Researcher: How can a small helical binder cover a site where greasy side chains lie among charges and exposed loop backbone? The target is ferredoxin:thioredoxin reductase from Campylobacterota.

Target sequence: MAMLKPLRTDVDPNTPEFKEEEEKTKKFVEKVAKQFGWVLTPNREVYDAIVMGLTRNKLMYGKRYCPCFIPFGDKNDRICPCKPAIQKEIPENGVCHCGIFCTPEKAEEIKKELEEGN

Starting minibinder, 67 residues: MRERYRRFLRMLRARYRALLRRFLARRAGSPDAPVSALSPEDQEDARELARMHRRFYRRIKRLEDAA

Here is the predicted structure of the unmutated complex.
């Protein structure tokens, strides 16, 4: 099975186009978290990386494919918020594979770990 | 401006590793398999993934250096 062809490959995070889409991505992940009763990770580095990755994928492919998985253009692709995160990863582990969505309890654990590590 | 490029480059590298490991797991049976364990068609896909990553990474790195 061939990898999904990108619509473009010239994405630059400092362009107005990227920054506009990035703001939409931030609002989108906030809305998703609210809808599911989740919170966004307090780990700023993870949050920034995943938002940038989703933004890049939206611009490259037209959809918010998960930044950690190759899109193939089929039903198994992870499009945020992905089915495995909803059905298994967050219920079982408190956090999705990419790390941006957490249960409130897991987010408090992560916050404490970051404070102790710094 | 430089810090955003730096964060983006870190994301690109981490994504490439995750993408390649996922592809190897699906197509060669292990995320740690060598690319040579893939079929010839899948090896070409892996090479195309690497070329796309390197071109994108180099372009962003040049922008970072100029920032």
């Amino acid at each position: 099975m061939a990898m999904l062809k990108p619509l473009r490959t010239d994405v630059d995070p400092n362009t107005p186009e990227f920054k506009e889409e990035e703001e939409k991505t931030k609002k989108f992940v906030e809305k998703v978290a609210k809808q599911f009763g989740w919170v966004l990770t307090p780990n700023r580095e993870v949050y920034d990386a995943i938002v940038m990755g989703l933004t890049r994928n939206k611009l490259m492919y037209g959809k918010r494919y998960c930044p950690c998985f190759i899109p193939f253009g089929d039903k198994n692709d992870r499009i945020c918020p992905c089915k495995p995160a909803i059905q298994k990863e967050i219920p079982e582990n408190g956090v999705c594979h990419c790390g941006i969505f957490c249960t409130p309890e897991k987010a408090e654990e992560i916050k404490k770990e970051l404070e102790e590590g710094n | 401006m430089r810090e955003r490029y730096r964060r983006f480059l870190r994301m690109l590298r981490a994504r490439y590793r995750a993408l390649l490991r996922r592809f190897l797991a699906r197509r060669a049976g292990s995320p740690d398999a060598p690319v040579s364990a893939l079929s010839p068609e899948d090896q070409e896909d892996a090479r195309e993934l690497a070329r796309m990553h390197r071109r994108f990474y180099r372009r962003i790195k040049r922008l970072e250096d100029a920032a």

Modeller: It has to bury nonpolar surface without stranding polar groups away from water. Every structure here, and every gain, loss or lack of change in binding, is a computational estimate rather than a measurement. Each mutant is built on and compared with the baseline, the best design so far.

Researcher: What does L12S do in the binder's first helix?

Modeller: It is predicted to bind far worse. Binder Leu12 rests against target Arg56, whose hydrocarbon stem offers a packing surface. Serine is probably too short and polar to cover it, though the mutant has no reliable bound model to confirm this.

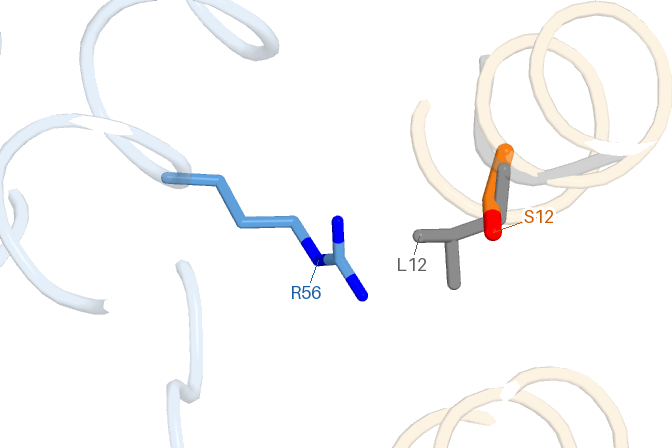
L12S is overlaid on the baseline pose, with the old side chain gray, the new one orange and target Arg56 blue. In every panel, a dashed line is a polar contact in that particular model; the description keeps to bonds found in a majority of the models.

Researcher: And L12M together with A18P?

Modeller: Predicted binding is much worse, and the binder's placement is uncertain. Methionine may fit target Arg56 differently from leucine. Binder Ala18 has no consistent target contact, but proline there would break a backbone hydrogen bond within the first helix. Either substitution could be responsible.

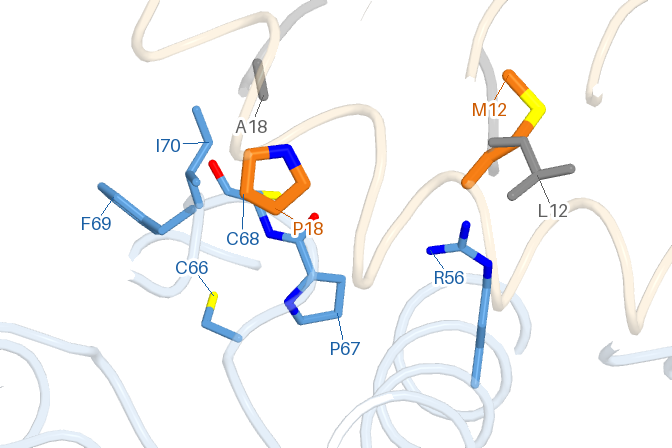
L12M and A18P are overlaid near target Arg56 and Cys66 through Ile70.

Researcher: What about R7K with R59N, one in each helix?

Modeller: This pair is predicted to bind far worse. Binder Arg7 forms a salt bridge with target Asp48 and touches target Met52, while binder Arg59 hydrogen-bonds to the backbone of target Asp10 and Val11. Lysine keeps the charge, whereas asparagine loses both charge and reach. Without a dependable pose, that remains only a possible cause.

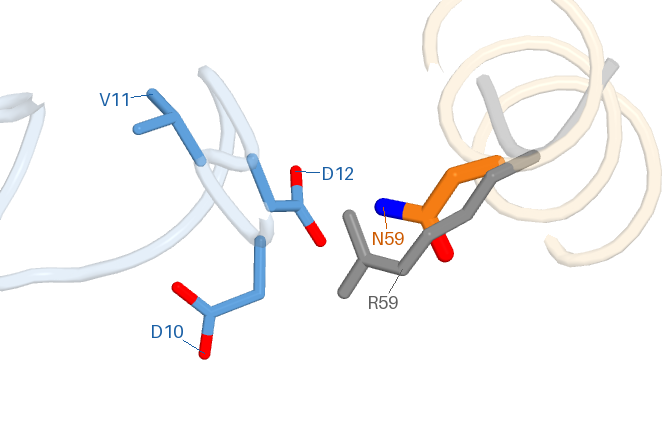
R59N is overlaid beside target Asp10, Val11 and Asp12.

Researcher: How does Y5S fare, early in the first helix?

Modeller: Far worse, by prediction. Binder Tyr5 lies along target Asp12, Pro13 and Asn14 and hydrogen-bonds to the aspartate. The mutant's contacts are unresolved, but serine presumably cannot place its hydroxyl so far out or replace the ring's surface.

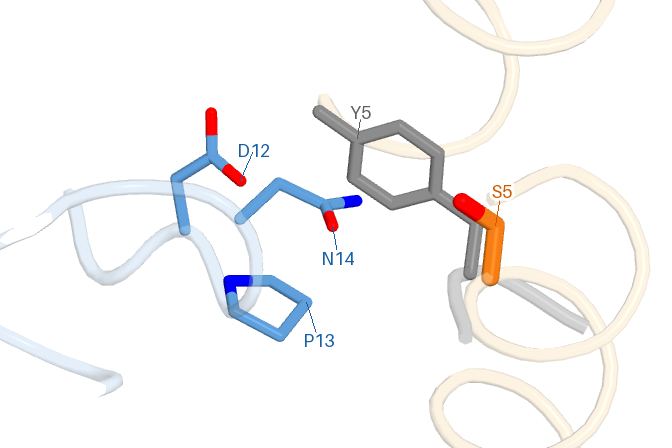
Y5S is overlaid against target Asp12, Pro13 and Asn14.

Researcher: And R26H, toward that helix's other end?

Modeller: It is predicted to bind worse. Binder Arg26 only grazes target Phe72, and the histidine mutant cannot be placed with confidence, so the contacts do not explain the loss.

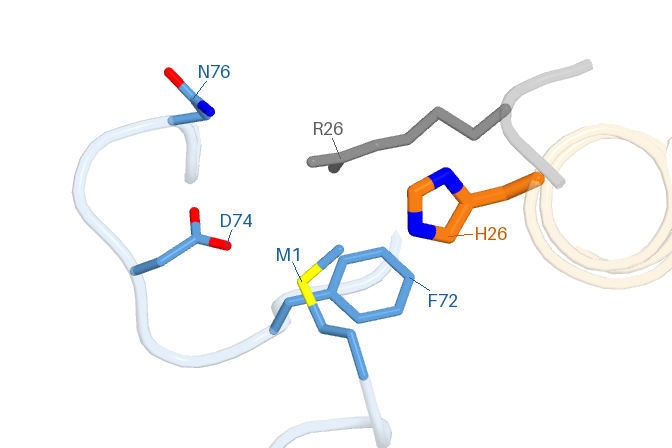
R26H appears with target Met1, Phe72, Asp74 and Asn76.

Researcher: Suppose R22N is combined with R59S.

Modeller: The prediction is worse binding, with no trustworthy pose. Binder Arg22, in the first helix, leans on target Phe69, and binder Arg59 reaches the backbone of target Asp10 and Val11. Serine may be too short for those hydrogen bonds, but the two effects cannot be separated.

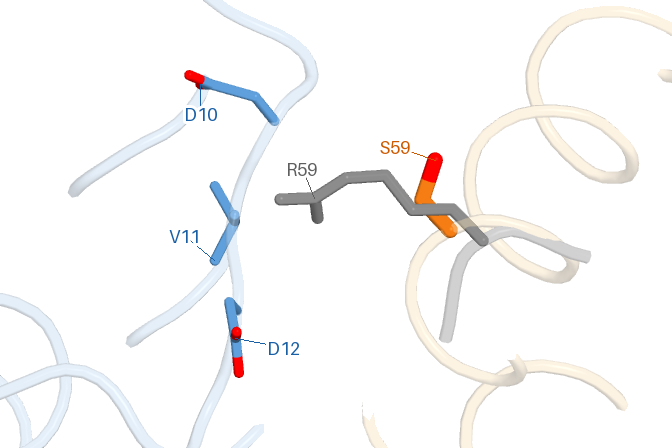
R59S is overlaid near target Asp10, Val11 and Asp12.

Researcher: What happens with L19R?

Modeller: That mutant is predicted to bind much worse. From the first helix, binder Leu19 nestles against target Phe69 and Ile70. Arginine's position is uncertain, but burying a charge on this hydrophobic patch would probably be costly.

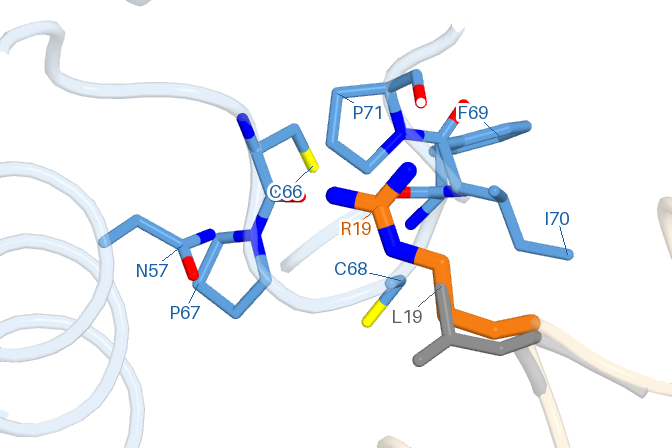
L19R is overlaid by target Asn57 and Cys66 through Pro71.

Researcher: And M11L with L49F?

Modeller: Binding is predicted to be far worse. Binder Met11 covers target Ala49, Met52 and Gly53, and binder Leu49, in the second helix, meets target Met3. No convincing complex emerges. Both replacements are hydrophobic, so shape may be the issue, whether leucine's branching or phenylalanine's bulk.

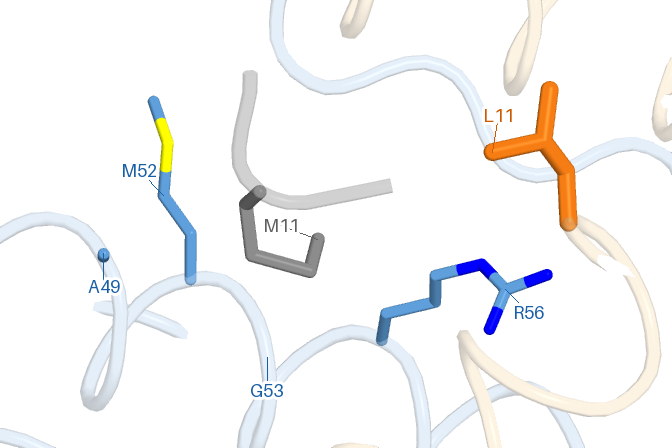
M11L is overlaid beside target Ala49, Met52, Gly53 and Arg56.

Researcher: What of the neighbouring substitutions R7L and F8Q?

Modeller: Together they are predicted to bind far worse. Binder Phe8 sits among target Pro13, Phe18, Met52 and Arg56, a largely nonpolar setting that glutamine probably suits poorly. Leucine also cannot keep binder Arg7's salt bridge to target Asp48. The new pose is unreliable, and neither change can be singled out.

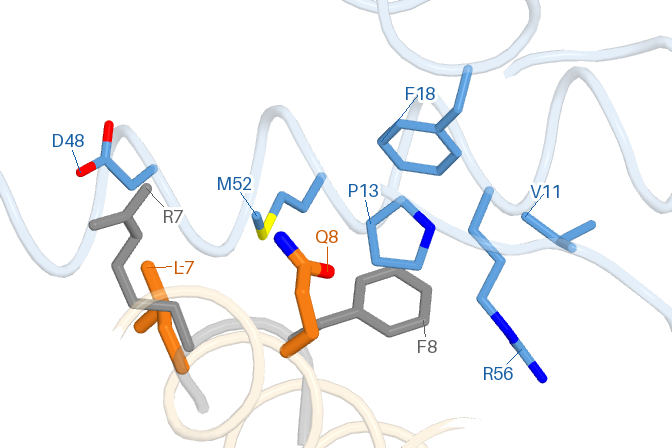
F8Q and R7L are overlaid among target Pro13, Phe18, Asp48, Met52 and Arg56.

Researcher: How about R15Q with R22N?

Modeller: This mutant is predicted to bind far better and becomes the baseline. Binder Arg15, midway along the first helix, hydrogen-bonds to the backbone of target Pro67 but sits close to the positive target Arg56. Glutamine gives up that bond, still touches the proline and plausibly relieves the repulsion. Binder Asn22 keeps the contact with target Phe69 and adds hydrogen bonds to target His97 and the backbone of target Cys68.

Elsewhere, binder Asp45 and Met52 gain contacts with target Met3 and Pro6 respectively, while binder Arg7 loses target Asp48 and Met52. R22N also occurs in the poorer pairing with R59S, so its own contribution is unclear. Both substitutions carry forward.

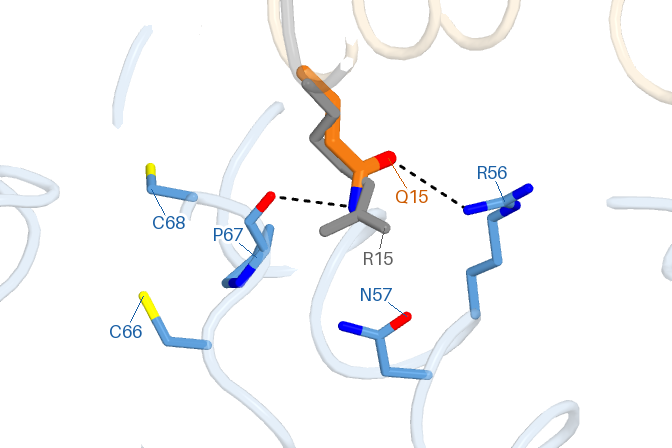
R15Q appears with target Arg56, Asn57 and Cys66 through Cys68.

Researcher: From that baseline, what does F8I do?

Modeller: It is predicted to bind far worse. Of the ring's target partners, isoleucine retains only a faint touch on Met52. Binder Met1 also loses target Asn14, and binder Arg4 its bond to the backbone of target Pro13. The ring may therefore help seat this whole end of the helix.

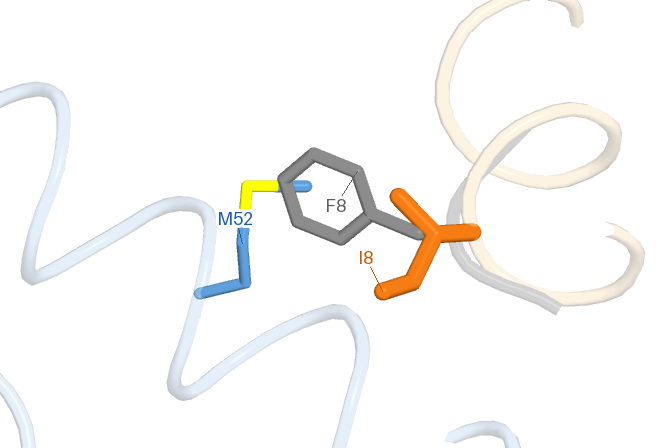
F8I appears by target Met52, with the old binder overlaid on the new pose.

Researcher: And M1N with N22W?

Modeller: Much worse binding is predicted. At the binder's tip, Asn1 keeps the backbone hydrogen bond to target Asn14 but loses methionine's packing there. Binder Trp22 spreads over target Phe69, Ile70 and Phe72, forfeiting the hydrogen bonds to target Cys68 and His97. The added nonpolar contact apparently cannot offset the combined losses.

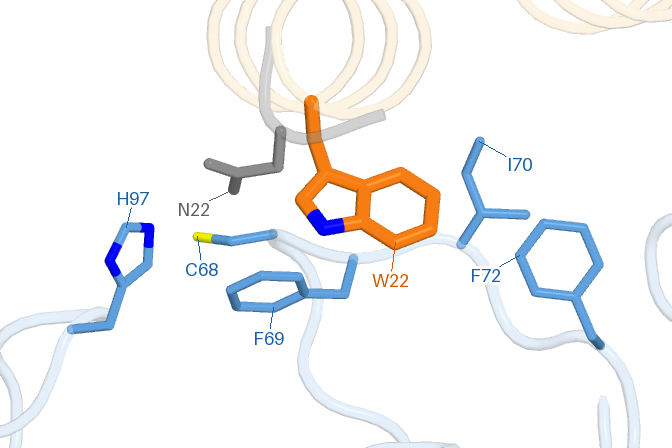
N22W appears with target Cys68, Phe69, Ile70, Phe72 and His97.

Researcher: What does F8R give?

Modeller: A mutant predicted to bind far worse. Binder Arg8 forms a salt bridge with target Glu22 and still meets target Met52, but leaves the ring's other partners. The binder shifts, losing hydrogen bonds to target Pro13 and Asn14. A new salt bridge seems a poor trade for a well-seated aromatic ring.

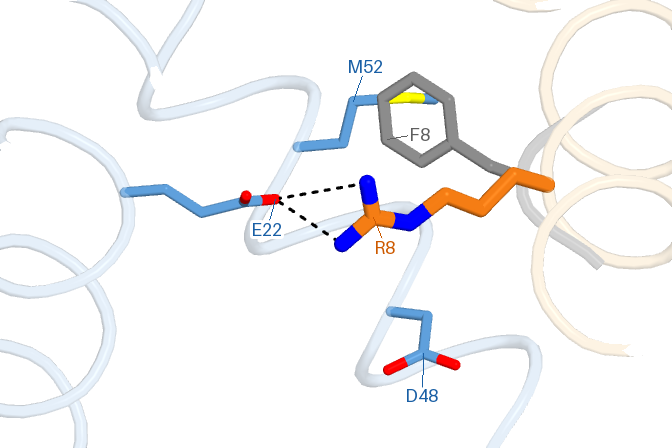
F8R appears with target Glu22, Asp48 and Met52, with the old binder overlaid on the new pose.

Researcher: What about I60P in the second helix?

Modeller: Predicted binding is far worse. Binder Ile60 merely brushes target Val11 and Pro13, so lost contact explains little. Proline more likely distorts the helix, although there is no firm model of the complex to show it.

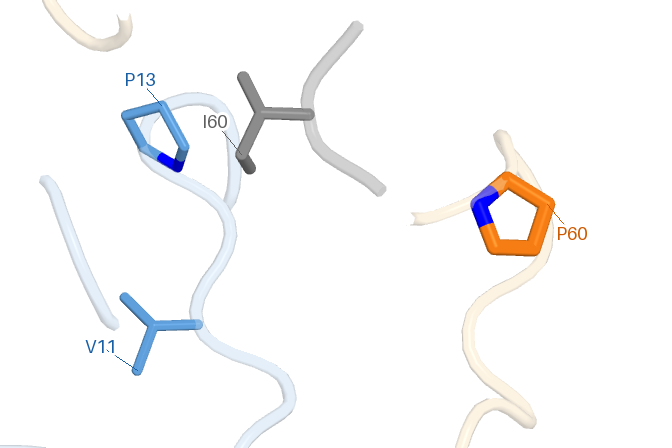
I60P is overlaid near target Val11 and Pro13.

Researcher: And M1L with L12I?

Modeller: They are predicted to bind worse. Binder Leu1 preserves both the packing and the backbone hydrogen bond with target Asn14, whereas binder Ile12 scarcely reaches target Arg56. That points toward isoleucine's different branching, without isolating it.

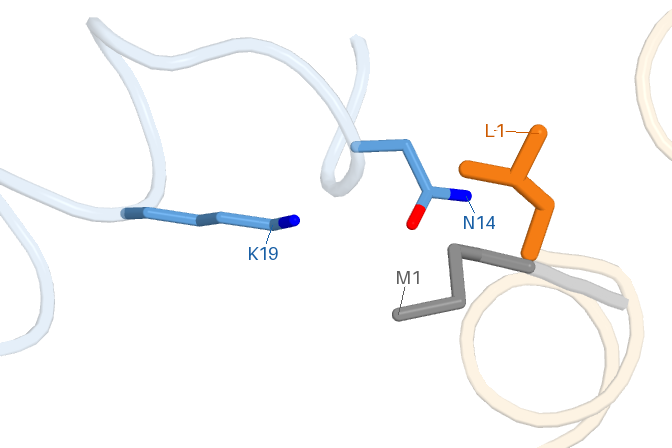
M1L appears beside target Asn14 and Lys19.

Researcher: How does Q15K compare?

Modeller: It is predicted to bind worse than the baseline. Lysine touches target Pro67 just as glutamine does, so that contact does not account for the difference. It restores a positive charge in the region of target Arg56, which fits the repulsion inferred for the original arginine.

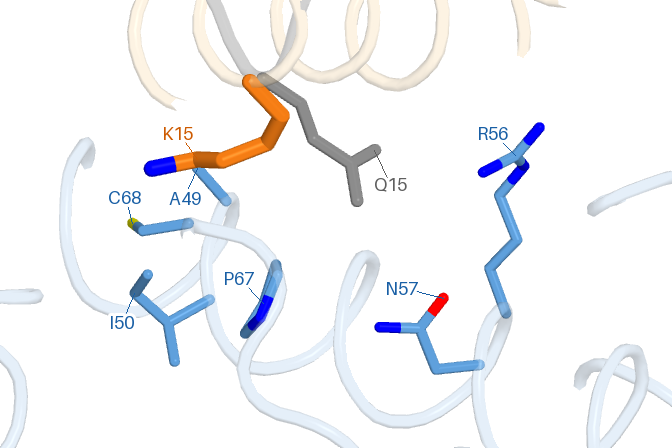
Q15K appears among target Ala49, Arg56, Asn57 and Pro67.

Researcher: What about R4H, near the start of the first helix?

Modeller: The prediction is far worse binding. Despite lying near the positive target Lys19, binder Arg4 forms a salt bridge with target Glu22 and a hydrogen bond to the backbone of target Pro13. Histidine touches target Pro13 and Asn14 but makes neither polar link, probably because it is shorter and mostly uncharged.

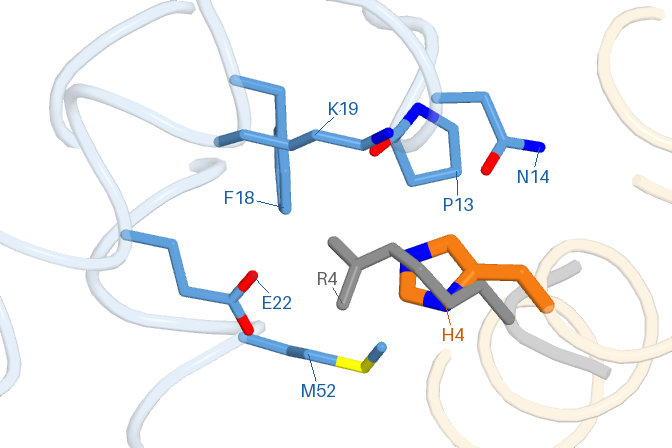
R4H appears with target Pro13, Asn14, Lys19 and Glu22.

Researcher: And F56E in the second helix?

Modeller: It is predicted to bind better and is carried forward. Binder Phe56 lies against target Thr9, Arg56 and Met60. Glutamate gives up the threonine and methionine contacts but stays against the arginine and forms a salt bridge with it. Binder Arg7 regains target Met52, and binder Arg59 gains hydrogen bonds to the backbone of target Asp10 and Val11. Charge pairing plausibly outweighs the lost aromatic surface.

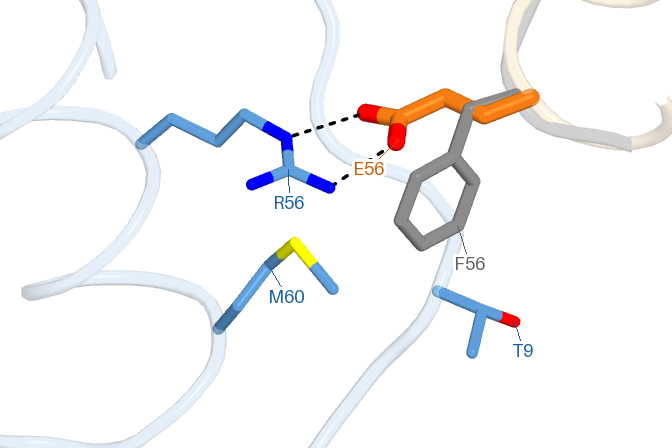
F56E appears with target Thr9, Arg56 and Met60.

Researcher: Which design comes out best overall?

Modeller: The one carrying R15Q, R22N and F56E. It is predicted to bind far better than the start, with a confidently modelled interface.

Final sequence: MRERYRRFLRMLRAQYRALLRNFLARRAGSPDAPVSALSPEDQEDARELARMHRREYRRIKRLEDAA

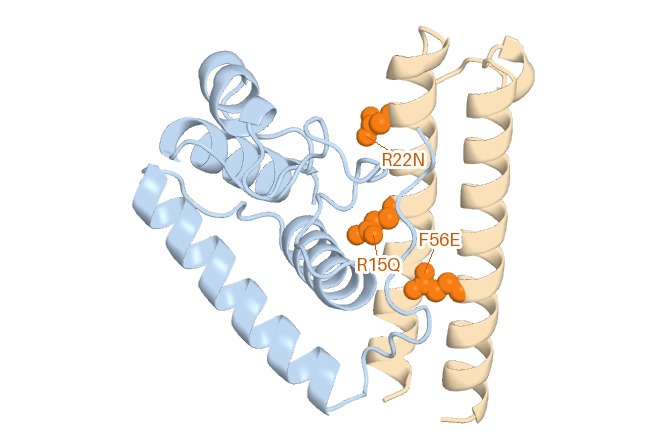
The final complex shows the target in pale blue and the binder in pale orange, with side chains that differ from the start as orange spheres.

Researcher: So what does this target want from a binder?

Modeller: The predictions favor a hydrophobic stripe along the first helix. That means aromatic Phe8 against target Pro13, Phe18 and Met52, Leu12 against target Arg56, and Leu19 against target Phe69 and Ile70. Binder Met11 and Phe23 extend the stripe, though neither is varied alone.

Around it, they favor polar groups with the right reach: binder Arg4 for target Glu22, Tyr5 for target Asp12 and, on evidence from paired substitutions, Asn22 for target Cys68 and His97 and Arg59 for the loop backbone around target Asp10. Near target Arg56, they prefer neutral glutamine at binder position 15 and negative glutamate at binder position 56.

They disfavor positive charge at binder positions 8, 15 and 19, shrinking the side chains at 4, 5 and 12, and proline within the helices.